# Recognition of a peptidyl-prolyl cis-trans isomerase by a nanobody

The target is a peptidyl-prolyl cis-trans isomerase: MPRQPGTYAIFNTSEGNIVCRLFEKDAPKTLQNFTELAEGKREWVHPNTRKKSSDRLYDGTIFHRVIPNFMIQGGDPQGTGMGGPGYQFEDETRGSSHKFDKPGKLAMANAGPNTNGSQFFITVAATDWLTGKHTIFGEVIEGQDVVDKIANLPRGRQDRPNKDVKLQSVEIERV

The starting nanobody, numbered sequentially rather than by an antibody scheme, is: DVQLVESGGGLVQPGGSLRLSCAASESISSEEVLAWYRQGPGEQRELVAVIVGETRTHYADSVKGRFTISRDNAKNMVYLLMSNLRPEDTAVYYCNRPLRGPWGQGTQVTVSS

The two are predicted to dock like this:
Amino acid sequence: MPRQPGTYAIFNTSEGNIVCRLFEKDAPKTLQNFTELAEGKREWVHPNTRKKSSDRLYDGTIFHRVIPNFMIQGGDPQGTGMGGPGYQFEDETRGSSHKFDKPGKLAMANAGPNTNGSQFFITVAATDWLTGKHTIFGEVIEGQDVVDKIANLPRGRQDRPNKDVKLQSVEIERV
Amino acid sequence: DVQLVESGGGLVQPGGSLRLSCAASESISSEEVLAWYRQGPGEQRELVAVIVGETRTHYADSVKGRFTISRDNAKNMVYLLMSNLRPEDTAVYYCNRPLRGPWGQGTQVTVSS
């Protein structure tokens, strides 16, 4: 099926595929970081080994944190929420027209202003209280039902699914 | 990394009040989002209240008008003032940064005669 011109991320998960349209103009640094980590085109430091890598960072990671009526979160090569790619970069929230006013927003997780790394989340509800605090760099165009399913899977104390939900790959499609 | 430790829970009668406290191990940016969640017996963890900065707040419908979230940045504290408590408010309460782990042990609130 042909898509409109643009950049898309296809999240191949153990629960099904999620397709997001990425916002090239609104979040160019974030998009470059995400797509290069996904395609193995950016050097990063593995938090467990502390060694440099150019592997496809997202391949084989998990959604380590899933919360019903909120979001699913992944993109940590450590799989705990404490890891990242060994660097941080600035938010792209100023001048953005995107808001957390409906489900299906793809955004960067952070530890406060300008602390973006590799972790991201996809919303399953309006979370407008996050608007301006997290860079929104895409939106779900297919597979919101997969996102919703993952958010409602049985989970343990740290919101980690009891059975790991694998992000098997992230494929970048340029149309 | 910042540790968040909850306290102030206990047994309280219906209609009563409690103030929960959350102590941060170090300074947290005033721009960072802080929240209280709760998990009742056999239930999923659910969002209760959010504070952004010192004044912008959001509450779950089930607690709106009864609970107040606040923060004291000088003391590295976040609070949840709970009033007019009901049995269905019985839960372990956790404070957290919404997109950060890990969760702490939480503090038990039991609303019972």

All structures and effects on binding described here are computed predictions, not measurements.

## CDR2 beside the target's W129 and K133

From what the model says, H58R likely diminishes binding. In the starting design, which is the first incumbent, the binder's H58 rests against W129, a helix residue of the target. With arginine there, the complex cannot be modelled reliably, so the new contacts are unknown. A compact ring may suit the tryptophan better than a long, charged chain does.

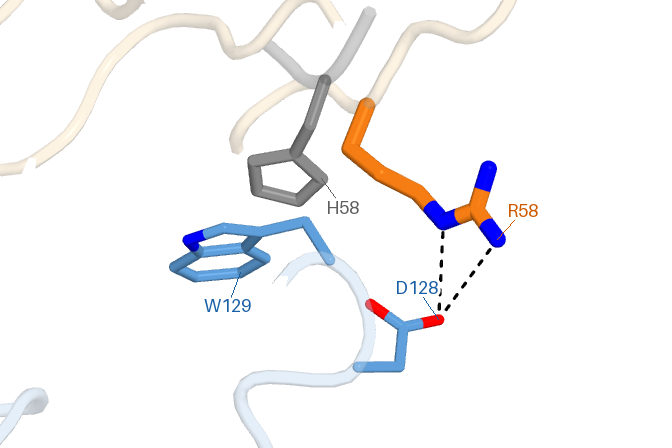
H58R beside the target's D128 and W129, with the old side chain gray, the new one orange and target residues blue. Each close-up shows one of several predicted models, with close polar atoms joined by dashes; the text counts only contacts that most of the models share.

The V52E variant looks like a worse binder than the incumbent in the prediction. The binder's V52 lies against the target's K133. Glutamate might seem a natural partner for lysine, but no dependable arrangement of the complex emerges. Lysine has a hydrocarbon stem as well as a charged tip, and this position may need a nonpolar contact with that stem.

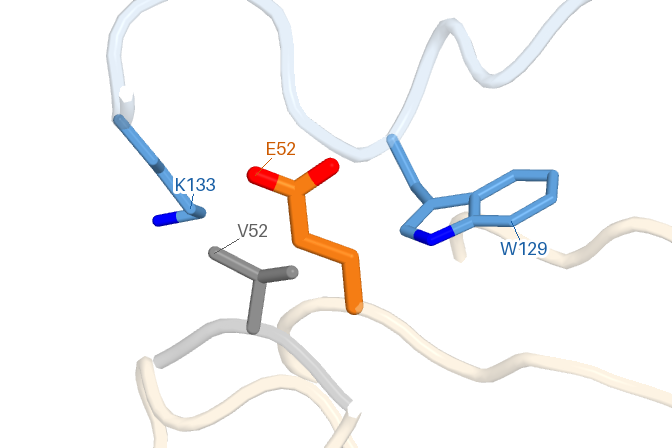
V52E with the target's W129 and K133.

## CDR3 and the pocket around the target's F70

If L99R is engineered into this binder, the target is expected to find it a much looser partner. The binder's L99 sits among the target's F70, M71, F121, L130 and H134, and its backbone hydrogen-bonds to Q73. The arginine design has no trustworthy placement. Burying a charge in this largely hydrophobic pocket, near the target's own R65, is probably costly.

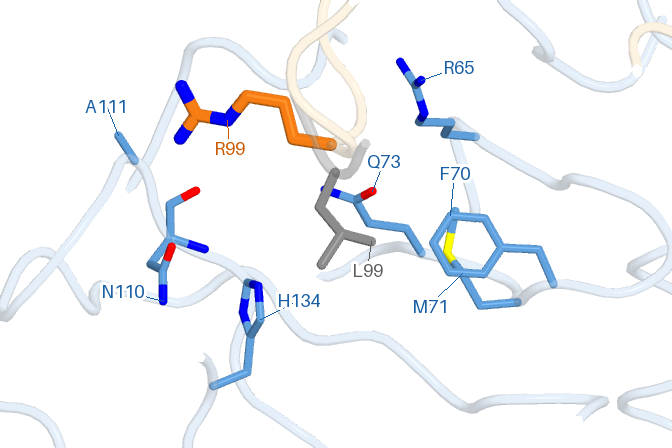
L99R, laid onto the earlier design's pose, with the target's R65, F70, M71, Q73 and H134.

If the binder is given P98K, it is predicted to bind the target worse. Its P98 nestles against the target's F70 and W129 while making a backbone hydrogen bond to R65. With lysine, the position of the binder becomes uncertain. A flexible, charged chain plausibly replaces neither proline's fit against aromatic rings nor its restraint on the loop.

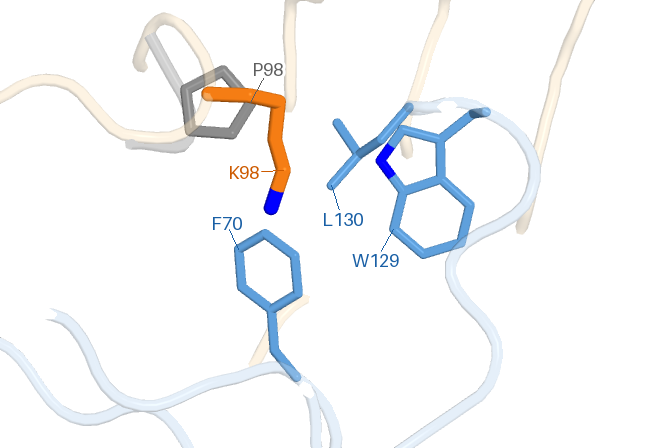
P98K with the target's F70, W129 and L130.

By the model's account, L99I likely enhances binding greatly. Isoleucine keeps leucine's contacts with the target's F70, F121, L130 and H134, gives up M71 and reaches A109. Its backbone hydrogen bond goes to the target's R65 instead of Q73. Elsewhere, the binder's W103 stops resting against the target's D159. The two side chains are isomers, so the gain presumably comes from shape: branching nearer the backbone may seat the loop better. L99I is carried forward in a new incumbent.

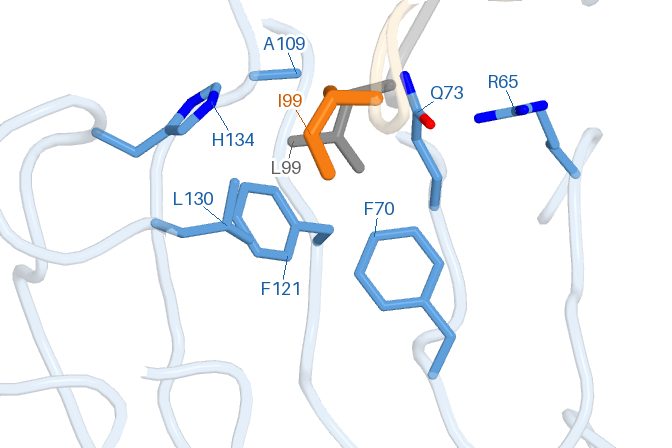
L99I with the target's R65, F70, Q73, A109, F121, L130 and H134.

The P98S variant is predicted to be a far worse binder than the incumbent. Proline's contacts with the target's F70, W129 and R65 give way to a complex too uncertain to interpret. Serine is small, so the bulk of lysine cannot be the whole difficulty at this position. Both substitutions remove the ring, which points to its nonpolar surface or its rigidity.

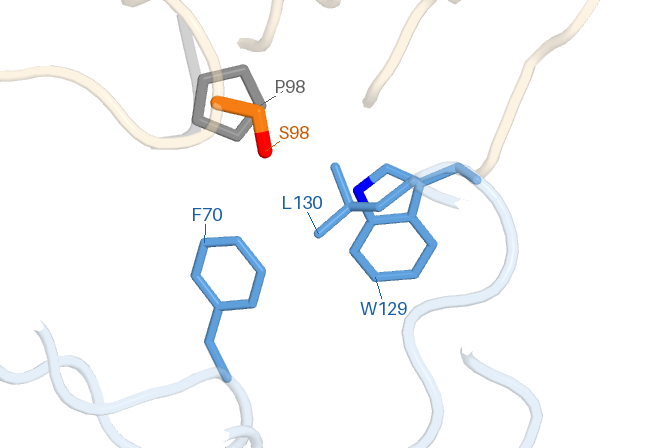
P98S with the target's F70, W129 and L130.

## The flanks of the CDR3 tip

With R100G engineered into the binder, the target is expected to find it a looser partner. The binder's R100 leans on the target's loop residue A111, whereas glycine only grazes R65, Q73, G81 and N110. The binder's I99 gains contact with the target's M71 but loses its backbone hydrogen bond to R65, and the binder's W103 again rests on the target's D159. Removing the side chain seems to disturb the neighboring pocket residue too.

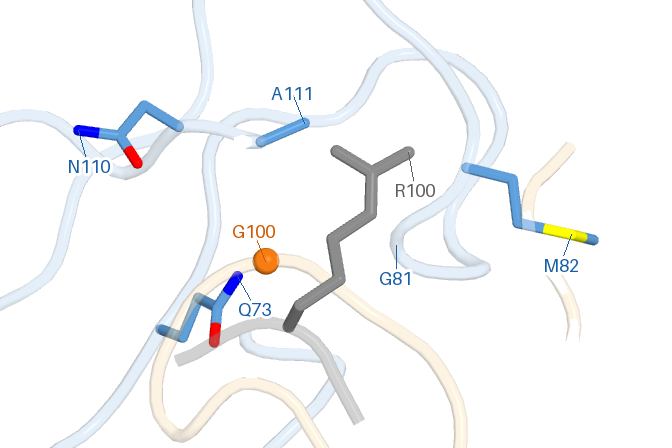
R100G with the target's Q73, G81, M82, N110 and A111.

Given N96L, the binder is predicted to bind the target better. Asparagine and leucine alike only brush the target's R65, so direct contact does not explain the gain. The binder's W103 settles against the target's D159, while the binder's R45 comes near the like charge of the target's R157. Leucine may help indirectly, by supporting the base of CDR3. The incumbent now carries N96L+L99I.

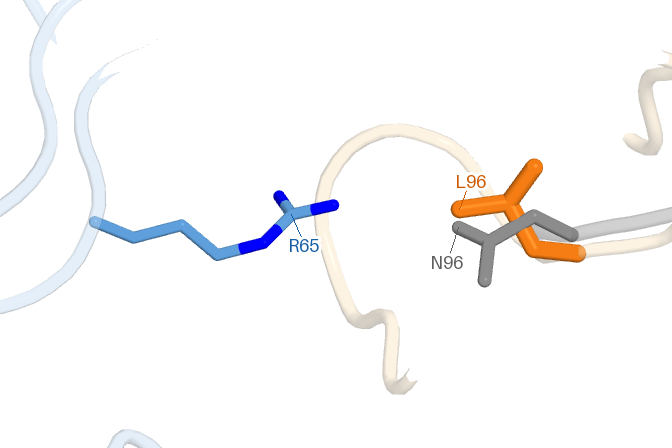
N96L near the target's R65.

From what the model says, the reversion I99L likely diminishes binding severely. Leucine recovers the target's M71 but loses A109 and the backbone hydrogen bond to R65. The binder's V52 also parts from the target's W129, and the binder's R45 is no longer close to the target's R157. The preference for isoleucine therefore holds with N96L present, which supports the inference that the pocket discriminates by shape.

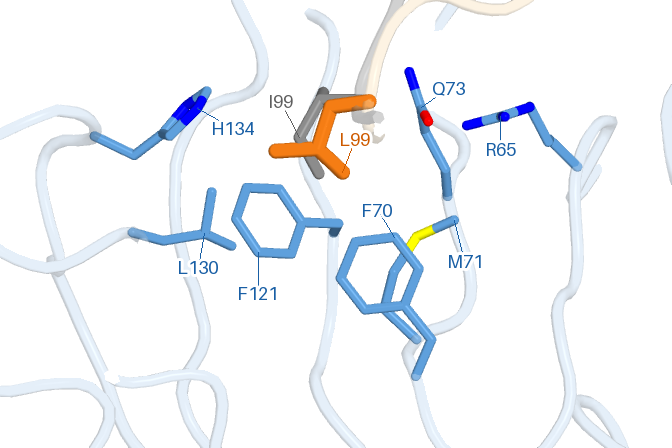
I99L with the target's R65, F70, M71, Q73, F121, L130 and H134.

## The surface facing the target's W129

The V50W variant looks, in the prediction, like a much worse binder than the incumbent. The binder's V50 in CDR2 touches the target's W129, as do its L47, V52 and H58. A second tryptophan could in principle stack there, but this design yields no reliable complex. The likeliest reading is that a large ring crowds a site already filled by smaller residues.

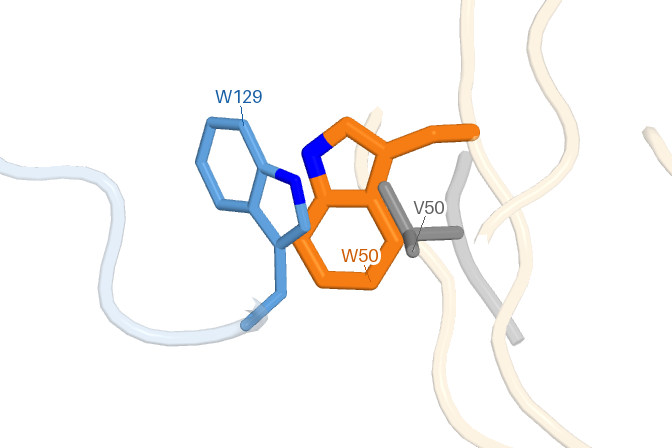
V50W with the target's W129.

## CDR3 and CDR1 along the target's loops

If R100E is introduced, the target is expected to find the binder a looser partner. Glutamate keeps arginine's contact with the target's A111 and adds one with N110, so the contacts do not explain the decline. Charge reversal may matter, although R100 has no salt bridge with the target to lose.

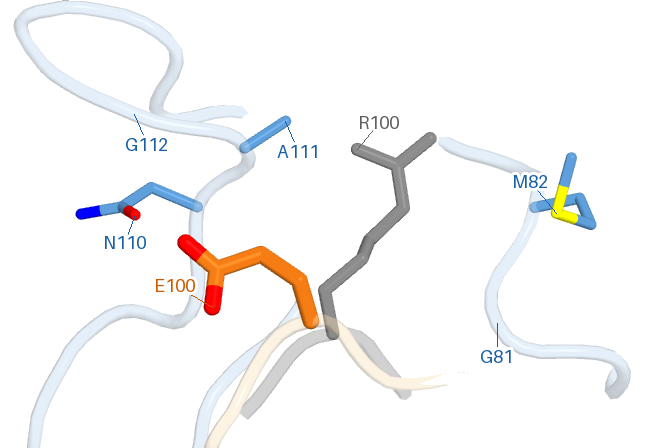
R100E with the target's G81, M82, N110, A111 and G112.

If the binder is given G101L, it is predicted to bind the target far worse. Its G101 in CDR3 makes only glancing contact with the target's R65, and with leucine the model cannot settle on a placement. Glycine takes little room and permits backbone angles that other residues resist. Either property could matter this close to the pocket.

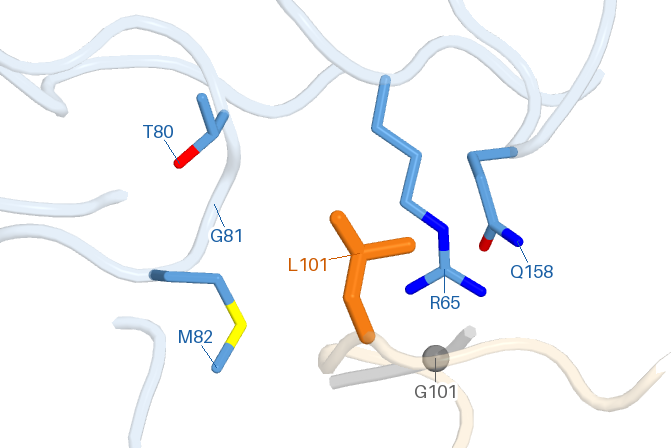
G101L with the target's R65, T80, G81, M82 and Q158.

According to the model, E32R likely diminishes binding. The binder's E32 in CDR1 only skims the target's A111 and G112. Arginine reaches P113 and K133, but brings a positive charge next to that lysine. The binder's E31 loses both its salt bridge to the target's K133 and its contact with P113. The binder's R56 also approaches the target's K133 and gives up its hydrogen bond to the T131 backbone. Repulsion and the broken salt bridge probably outweigh the added contact.

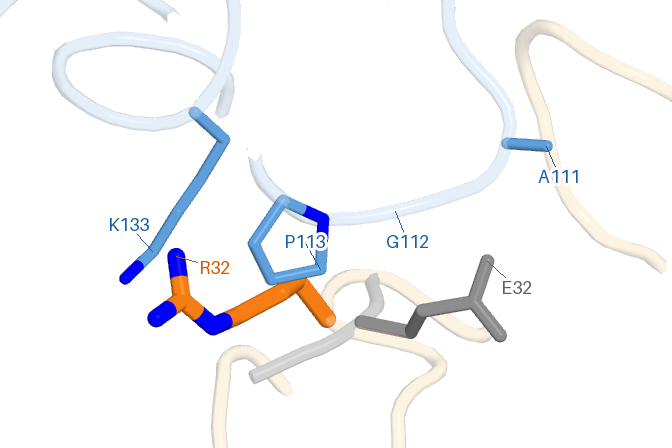
E32R with the target's A111, G112, P113 and K133.

The R100I variant is modelled as a worse binder than the incumbent. Isoleucine still lies against the target's A111, and the differences appear elsewhere. The binder's R45 draws away from the target's R157 and loses its hydrogen bond to that backbone, while the binder's R56 loses its bond to the backbone of the target's T131. Position 100 may influence how the whole nanobody sits.

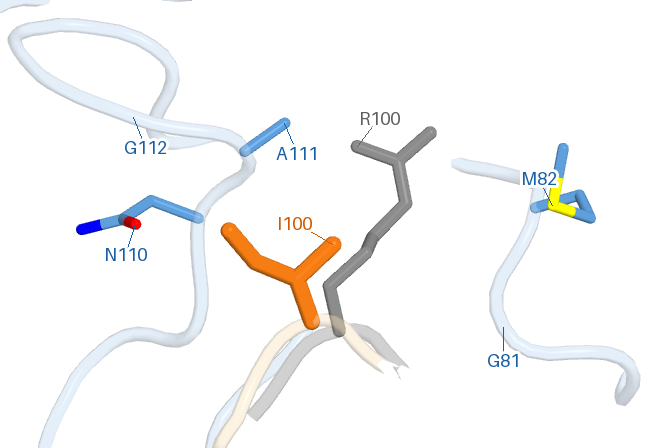
R100I with the target's G81, M82, N110, A111 and G112.

## The CDR3 loop from tip to base

With P98A, the target is expected to find this binder a much looser partner. Where proline meets the target's F70 and W129 and hydrogen-bonds to R65, alanine leaves no dependable model of the complex. Alanine is small and nonpolar, so avoiding charge and polarity is not enough. Together with lysine and serine, it suggests a need for the proline ring itself.

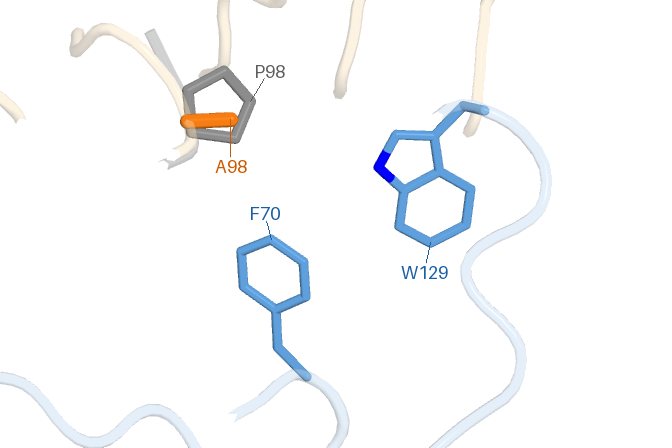
P98A with the target's F70 and W129.

Given R100L, the binder is predicted to bind the target far worse. Leucine retains the contact with the target's A111, and the binder's R45 merely moves away from the like charge of the target's R157. Neither observation accounts for so large a decline. As with isoleucine, a hydrophobic side chain touching A111 does not replace arginine.

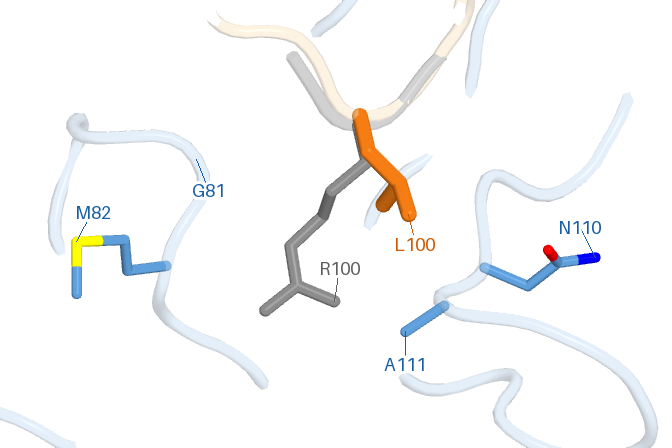
R100L with the target's G81, M82, N110 and A111.

From what the model says, R97I likely enhances binding. Neither arginine nor isoleucine at this binder position keeps a steady contact with the target. However, the binder's framework residue W103 gains a backbone hydrogen bond to the target's R157. The benefit is presumably indirect, with the branched side chain perhaps shaping the base of CDR3. R97I joins N96L+L99I in the incumbent.

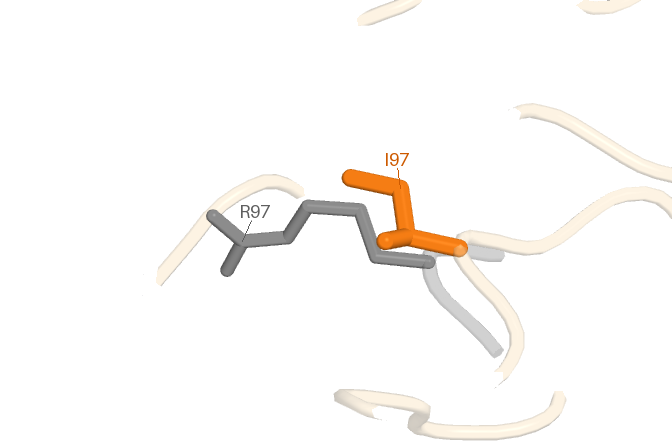
R97I, with no target residue close enough to be drawn.

The R100Y variant looks like a far worse binder than the incumbent in the prediction. Arginine's contact with the target's A111 is exchanged for a complex that cannot be placed with any certainty. Glycine, glutamate, isoleucine, leucine and tyrosine all fall short here. Arginine's combination of reach, flexibility and positive charge may be what suits the position, though the contacts do not establish this.

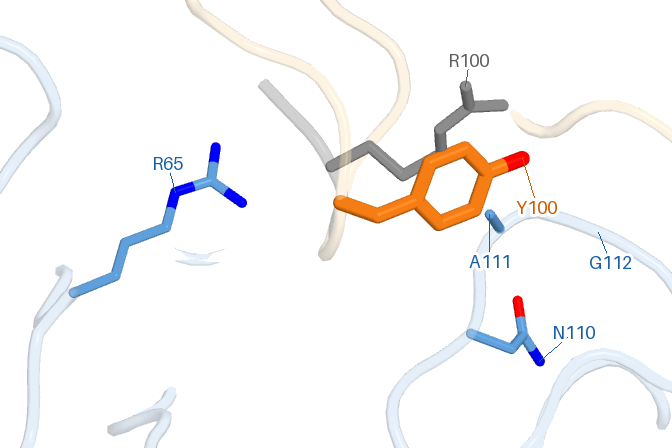
R100Y with the target's R65, N110, A111 and G112.

## The whole interface

The best design overall carries N96L+R97I+L99I. It is predicted to bind far better than the starting nanobody, and its interface is modelled with confidence.

Its sequence is: DVQLVESGGGLVQPGGSLRLSCAASESISSEEVLAWYRQGPGEQRELVAVIVGETRTHYADSVKGRFTISRDNAKNMVYLLMSNLRPEDTAVYYCLIPIRGPWGQGTQVTVSS

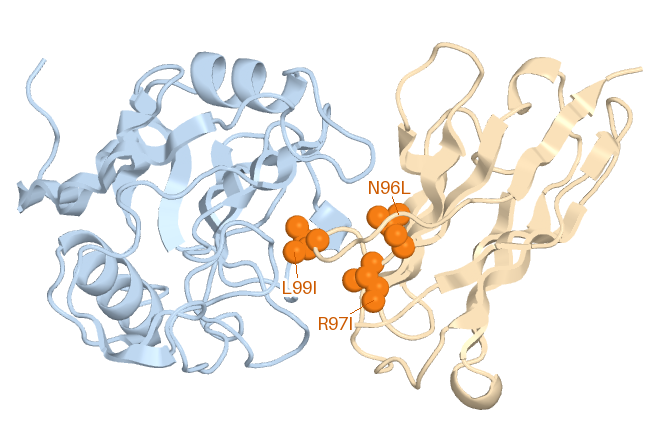
The whole final complex, with the target pale blue, the binder pale orange and the side chains that differ from the start as orange spheres.

The predictions favor a precisely shaped, nonpolar CDR3 tip. The binder's I99 fills the pocket formed by the target's F70, A109, F121, L130 and H134, its P98 lies against F70 and W129, and both make backbone hydrogen bonds to the target's R65. On one side of this pair, arginine is preferred at position 100 and glycine at 101. On the other, hydrophobic residues at 96 and 97 help despite little or no target contact.

Around the target's W129, the favored design presents modest side chains: V33, L47, V50, V52 and H58. Polar contacts complete the interface. The binder's E31 forms a salt bridge with the target's K133, and its R56 hydrogen-bonds to the backbone of the target's W129 and T131. The framework residues R45, W103 and G104 hold the target loop from R157 to D159, though none of them is tested by substitution.

The predictions argue against arginine or even leucine in the pocket, against replacing P98 or R100, and against bulk at binder positions 50 and 101. They also disfavor arginine at 58, glutamate at 52 and a positive charge at 32, beside the target's K133.